Biochemist: Which surface does this nanobody cover on PAB1135, the RNA-binding protein from Pyrococcus abyssi?

The target sequence is MAGKLQAHNIRIRTFIHATEDPEKVLEALETLFPEEISPKDVEFEVIETEGYFGNPILVVDAEIKHSRNIRKFLENLRGLLSKEDRKYLWEHAEEKVDETGTFYIRFDKQKAYLGEVKVSEGEDVIHVRIKVKAFPMKKEAVVKAVREWLEGED

The starting nanobody is QWQLVESGGGLVQAGGSLRLSCTASGRGSNIRSWGWYRQTAGNEREWVAYIALFGYAMYADSVKGRFTISRDNAKNTVYLQMNSLKPEDTAVYYCAAAYLEKVSGGGVTRKRSWGQGTPVTVSS

This is the structural model for those sequences.
């Protein structure tokens, strides 16, 4: 198994605000996906909604459910992470895993448009949610699995 | 190196239709997204349509309902079906393809290639 992390699904979300070029935001999100995942195997939707003052916002959602593609995504993602970002995520893994076993990572949206995958704690981000499989299904086992994945070779 | 080659342009009467094609020659299947742009003399290129990796399509307001973008990944080709053409659609049309290249250290760099353009003239 490439990448030692198993998951039930991976959800990727970002937002297109009224002042943004939608194609650039879609391209940013696409930076996270390896060519080995067929586009037809990704559940993808764009939903129009309203922001706080009624401004239109497009919500972009992508979901990967098939275990083969989850493995490909996680292997690719680990390879895109810098040594610095792997260390950062390792150090903060406990706060980035919730009680349901979901591991959360946020990436800089503007840098992703440029092709750079960079962990960000800002507001203009691409959200990645990984519903980790671990035994037992407890936060500490999930954190251990995440840390082992971050330590793995590409 | 590889190139984008547009075809399908020409002269058409208002109300008519044209189908533009753009094919990437010499490139593998790693094109992520495609776009169509157009340009009139003395003006900057104007975005017309975009098709995402996952097939989501977007259009400029001026062409919504009249133009349809589609892609054939097996042929490394993007299409623009242009219906109900107006004289205002007269321009040189350019395709663009975005792709990713891996860099040392595990990241990627986004690259974009442009075609040479195909002229479209819509007469009244």
């Amino acid at each position: 198994m490439a990448g030692k992390l198993q998951a039930h699904n991976i959800r990727i979300r970002t937002f297109i605000h009224a002042t943004e070029d939608p194609e650039k935001v879609l391209e940013a999100l696409e930076t996270l996906f390896p060519e080995e995942i067929s586009p037809k195997d990704v559940e993808f939707e764009v939903i129009e909604t309203e922001g706080y003052f009624g401004n239109p916002i497009l919500v972009v959602d992508a979901e990967i459910k098939h275990s083969r593609n989850i493995r490909k995504f996680l292997e690719n993602l680990r390879g895109l992470l810098s040594k610095e970002d792997r260390k950062y995520l390792w150090e903060h893994a406990e706060e980035k895993v919730d009680e349901t076993g979901t591991f959360y990572i946020r990436f800089d949206k503007q840098k992703a448009y440029l092709g750079e995958v960079k962990v960000s704690e800002g507001e203009d981000v691409i959200h990645v949610r990984i519903k980790v499989k671990a035994f037992p299904m407890k936060k500490e086992a999930v954190v251990k699995a995440v840390r082992e994945w971050l330590e793995g070779e590409d | 190196q590889w190139q984008l080659v547009e075809s399908g342009g020409g002269l058409v009467q208002a109300g008519g239709s044209l189908r533009l094609s753009c094919t990437a020659s010499g490139r593998g299947s790693n094109i992520r997204s495609w776009g169509w742009y157009r340009q009139t003399a003395g003006n900057e290129r104007e975005w017309v349509a975009y098709i995402a990796l996952f097939g989501y399509a977007m259009y400029a307001d001026s062409v919504k309902g009249r133009f349809t973008i589609s892609r054939d990944n097996a042929k490394n080709t993007v299409y623009l079906q242009m219906n109900s053409l107006k004289p205002e659609d007269t321009a040189v049309y350019y395709c663009a393809a975005a792709y990713l290249e891996k860099v040392s250290g595990g990241g990627v760099t986004r690259k974009r290639s442009w075609g040479q353009g195909t002229p479209v003239t819509v007469s009244s």

Structural biologist: It covers a helix bearing Glu23, Leu26, Glu27 and Glu30, a hydrophobic patch around Phe44, and an edge near Gly115. Numbering runs sequentially along each chain, without an antibody scheme. All structures and binding effects here are computed, not measured.

Biochemist: What happens with R32Y, Y50W and V108F together?

Structural biologist: Predicted binding is weaker, so the start remains our baseline. In the binder's CDR1, Tyr32 loses arginine's hydrogen bonds to the target backbone at Glu30 and Phe33. In CDR2, Trp50 lacks tyrosine's bond to Glu30, and in CDR3, Phe108 loses a backbone bond to Gly115. Any of these losses could contribute.

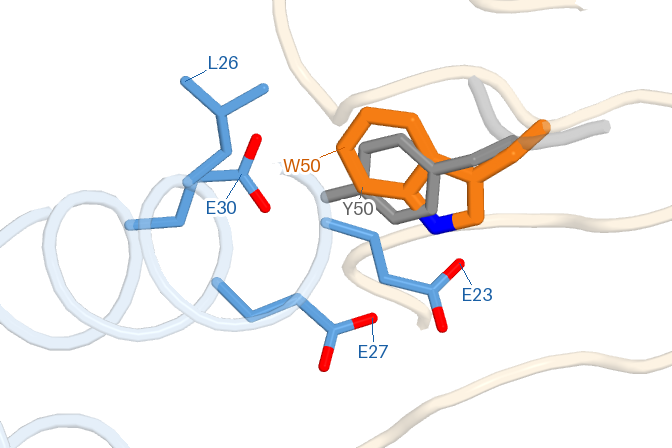
Y50W beside target Glu23, Leu26, Glu27 and Glu30, with the old side chain gray, the new one orange and target residues blue. Only one of the repeated predictions is pictured each time, with dashes for its possible hydrogen bonds; the text follows the consensus of the predictions, so the two can differ.

Biochemist: And M58L, in CDR2?

Structural biologist: That is a predicted gain and becomes the baseline. Both side chains rest against target Pro22 and Glu23, so the contacts don't explain it. Perhaps the less flexible leucine is easier to hold in place.

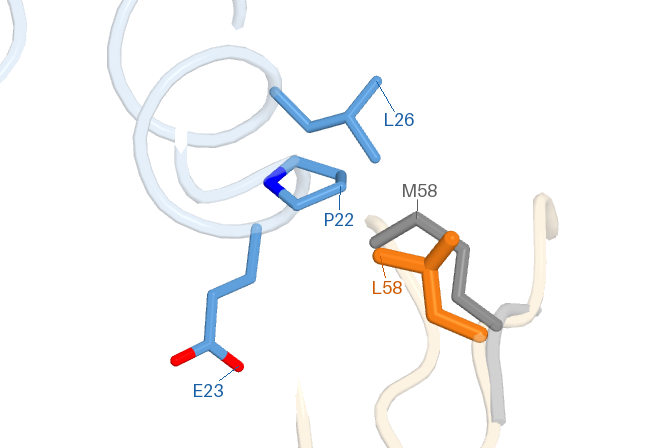
M58L near target Pro22, Glu23 and Leu26.

Biochemist: What about Y56T, in the same loop?

Structural biologist: It is predicted to diminish binding, so tyrosine stays. The ring reaches target Leu26 and Val46, whereas threonine reaches only Leu26, probably leaving hydrophobic surface uncovered.

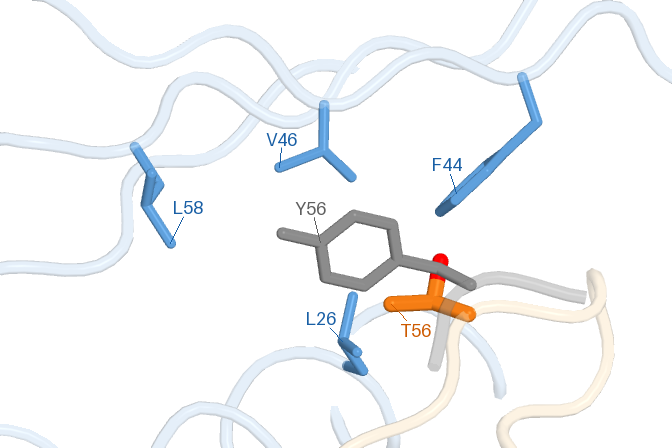
Y56T with target Leu26, Phe44 and Val46.

Biochemist: How does R32F with L58G fare?

Structural biologist: It gives a large predicted loss and is dropped. Binder Phe32 lies against target Glu30 and Thr31 but cannot donate arginine's hydrogen bonds. Gly58 has no side chain to meet target Pro22 and Glu23. Either swap could be responsible.

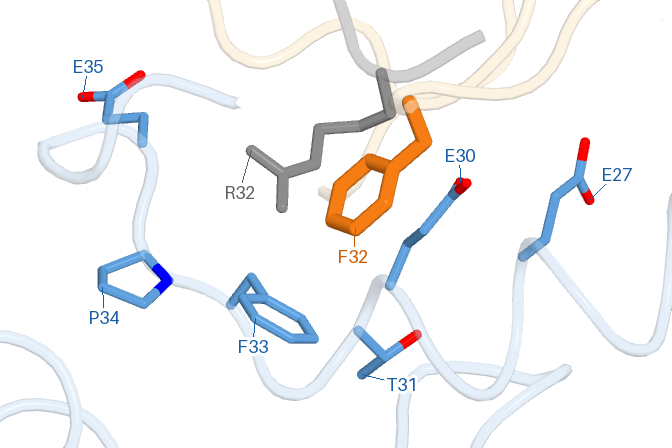
R32F near target Glu30, Thr31 and Phe33.

Biochemist: What does F54W do in CDR2?

Structural biologist: It is predicted to be neutral, and the baseline keeps phenylalanine. Tryptophan retains the contacts with target Phe33, Pro39, Val42 and Phe44 and adds Leu29 and Glu30. Apparently the smaller ring already covers what matters here.

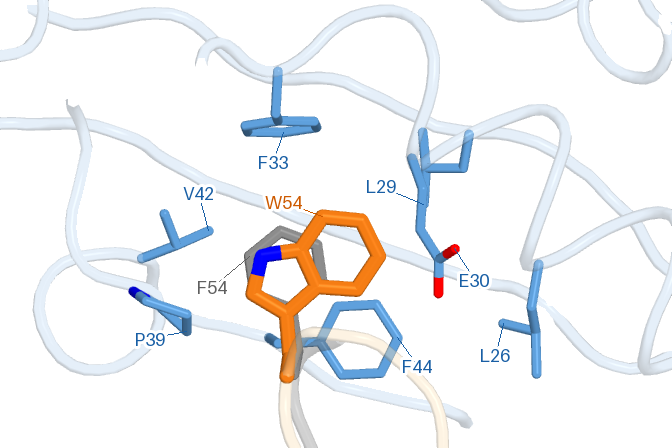
F54W among target Leu29, Phe33, Pro39, Val42 and Phe44.

Biochemist: Suppose S33R comes with R110I?

Structural biologist: Predicted binding is far weaker, and neither is kept. In CDR1, Arg33 forms salt bridges with target Glu27 and Glu30, where serine bonded to Glu27. In CDR3, Ile110 touches target Leu114 and Gly115 but forfeits arginine's hydrogen bonds to Thr31 and the backbone of Glu27 and Tyr113. That lost network may dominate, though the swaps aren't separated.

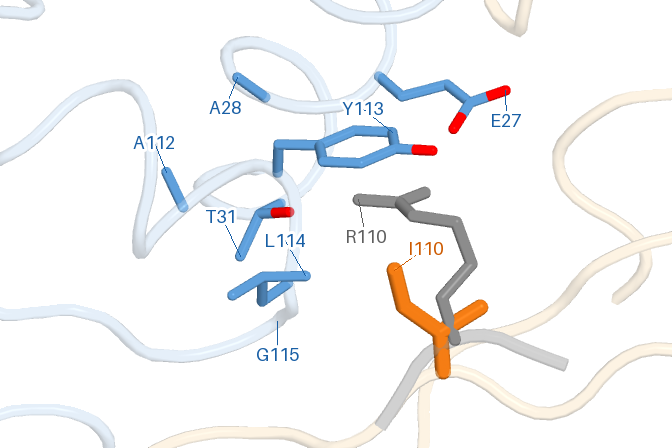
R110I with target Glu27, Thr31, Tyr113, Leu114 and Gly115.

Biochemist: And A98S with V108Y, both in CDR3?

Structural biologist: The pair is predicted to boost binding and joins the baseline. Binder Ser98, like alanine, only grazes target Glu27. Tyr108 loses valine's backbone bond to target Gly115 but stays against it and also reaches Leu80. Binder Arg110 gains a backbone bond to Leu114, and Tyr50 a bond to Glu30. The ring's reach may help, but this variant alone can't assign credit.

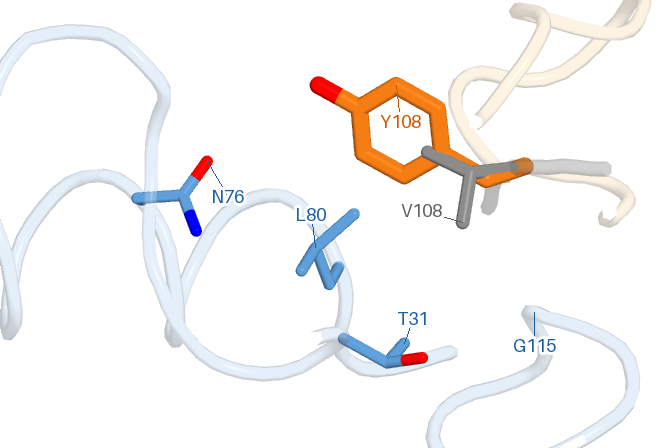
V108Y near target Leu80 and Gly115.

Biochemist: What comes of G106S, also in CDR3?

Structural biologist: Predicted binding is essentially unchanged, so the baseline stands. Glycine hardly meets the target, while serine contacts Leu80 and Leu81 and bonds to the Leu80 backbone. Losses elsewhere, including binder Tyr50's bond to Glu30, may offset that.

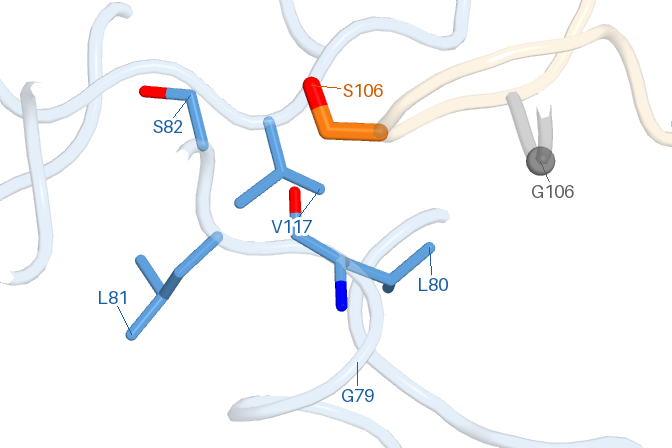
G106S near target Leu80 and Leu81, with the old binder laid onto the new pose.

Biochemist: How about Y50R, Y56Q and R110L?

Structural biologist: They are predicted to be strongly deleterious and are discarded. The variant can't be placed reliably on the target, so its contacts are unknown. Removing the CDR2 rings that cover target Leu26, along with binder Arg110's hydrogen bonds, plausibly takes away too much support.

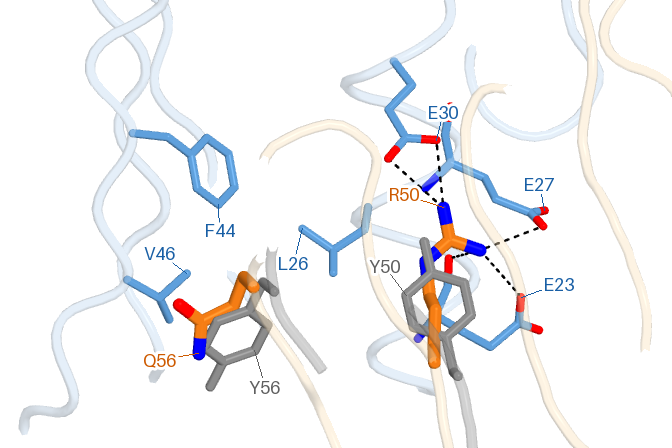
Y50R and Y56Q with target Glu23, Leu26, Glu30 and Phe44.

Biochemist: What about G28T, G105S and G106S?

Structural biologist: This variant is predicted to be beneficial and becomes the baseline. Binder Ser106 settles against target Leu80, but positions 28 in CDR1 and 105 in CDR3 make no lasting contact before or after. Binder Tyr108 gains a backbone bond to Gly115, and Arg110 a salt bridge to Glu27. Since G106S alone looks neutral, the other swaps or the combination probably matter, perhaps because replacing glycines steadies the loops.

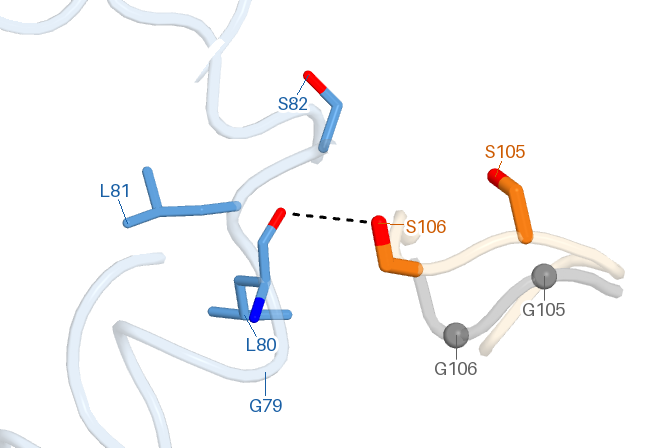
G105S and G106S near target Gly79, Leu80, Leu81 and Ser82.

Biochemist: And N30K, Y56F and L58M together?

Structural biologist: That is a large predicted loss, leaving the baseline as it is. In CDR1, Lys30 meets target Glu35 more closely than asparagine, without a salt bridge. Phe56 keeps target Phe44 and Val46 but loses Leu26. Met58 adds target Ile16 and Leu26, yet reverses an earlier favorable swap. The contacts don't readily explain so steep a fall.

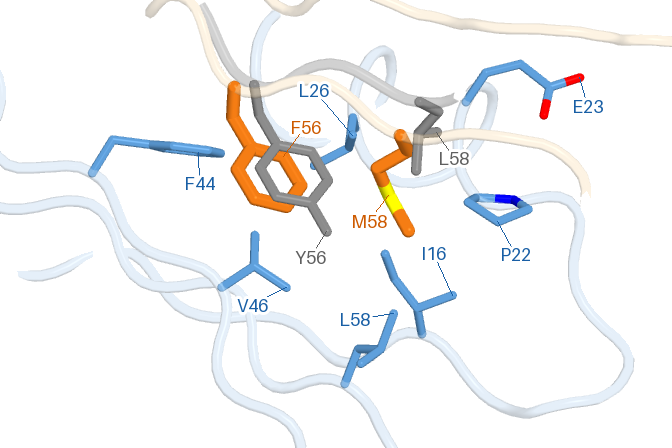
L58M and Y56F with target Ile16, Pro22, Leu26, Phe44 and Val46.

Biochemist: What does Y108V do alone?

Structural biologist: It is predicted to diminish binding, so tyrosine remains. Valine preserves the backbone bond to target Gly115 but no longer reaches Leu80, and binder Ser98 and Arg110 lose bonds to Glu27 and Leu114, respectively. This isolates position 108, suggesting that the ring helps through its reach and perhaps by positioning CDR3.

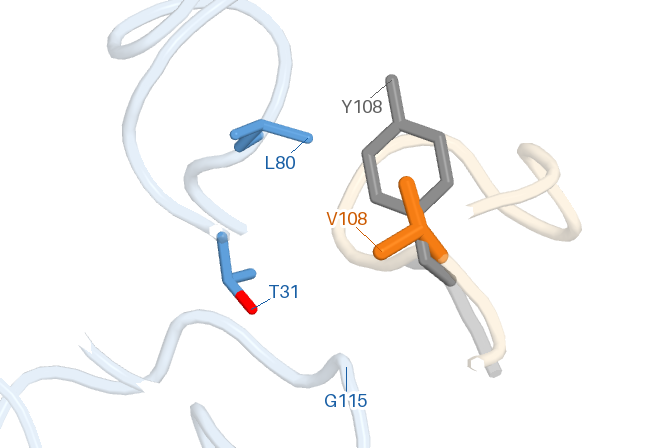
Y108V near target Thr31, Leu80 and Gly115.

Biochemist: How do R32L, A52K and T109S fare?

Structural biologist: Predicted binding is much weaker, and none carries forward. No dependable bound structure emerges. Leucine cannot make binder Arg32's side-chain hydrogen bonds. In the baseline, CDR2's Ala52 only brushes target Leu26 and Glu30, and CDR3's Thr109 skims Leu114. The cause can't be singled out here.

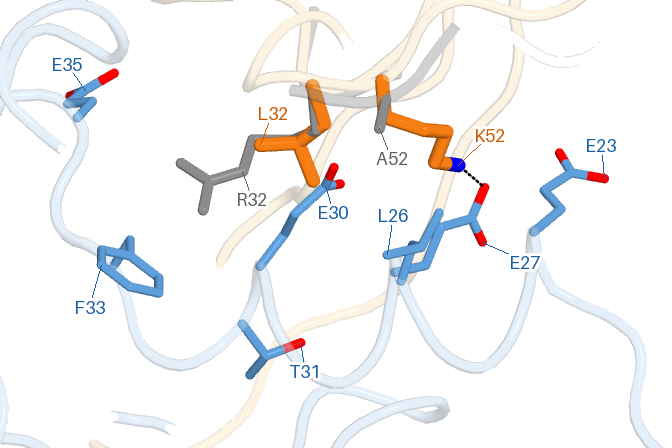
R32L and A52K with target Leu26, Glu30 and Phe33.

Biochemist: And A52K by itself?

Structural biologist: It brings a large predicted loss, so alanine stays. Lysine forms salt bridges with target Glu23 and Glu27, but binder Ser33 loses Glu27, Tyr56 loses Phe44 and Leu58 loses Pro22. The long side chain seems to displace its neighbors despite its complementary charge. It could also account for much of the preceding loss.

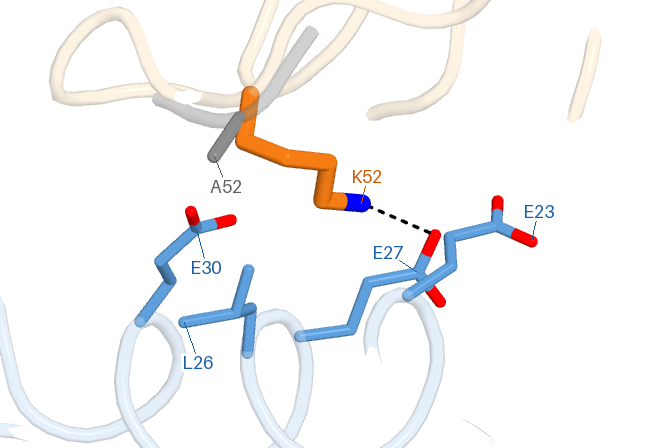
A52K among target Glu23, Leu26, Glu27 and Glu30.

Biochemist: Which design comes out best overall?

Structural biologist: The one carrying G28T, M58L, A98S, G105S, G106S and V108Y, whose predicted binding is far stronger than the start's.

Its sequence is QWQLVESGGGLVQAGGSLRLSCTASGRTSNIRSWGWYRQTAGNEREWVAYIALFGYALYADSVKGRFTISRDNAKNTVYLQMNSLKPEDTAVYYCAASYLEKVSSSGYTRKRSWGQGTPVTVSS

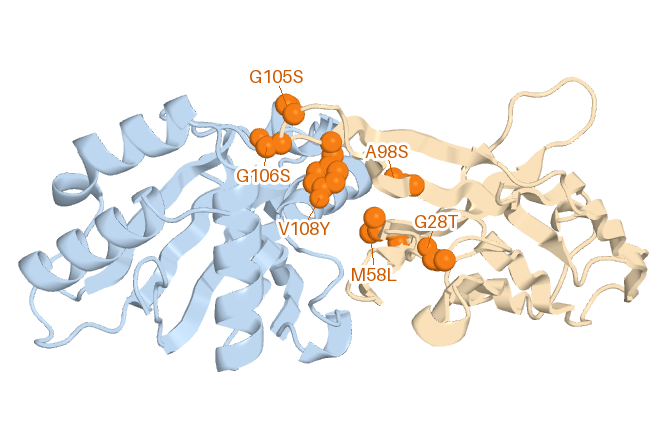
The final complex, with the target pale blue, the binder pale orange and side chains that differ from the start as orange spheres.

Biochemist: So what does this target want from a binder?

Structural biologist: The predictions favor hydrogen-bond donors along the acidic helix and hydrophobic cover beside it. Binder Arg32 and Arg110 bond to the target backbone, while Ser33, Ser98 and Arg110 engage Glu27, although these positions change only alongside others.

In CDR2 they favor Tyr50 over target Leu26, phenylalanine or tryptophan at 54, Tyr56 reaching Val46, and leucine over methionine at 58. In CDR3 they favor Tyr108 spanning target Leu80 and Gly115. Binder Thr28, Ser105 and Ser106 are favored as a group.

They argue against trading the arginines for hydrophobic residues, shrinking Tyr56 or Tyr108, and putting lysine in place of the small Ala52. Even on this acidic surface, new salt bridges bring no predicted gain in the variants that give up established contacts for them.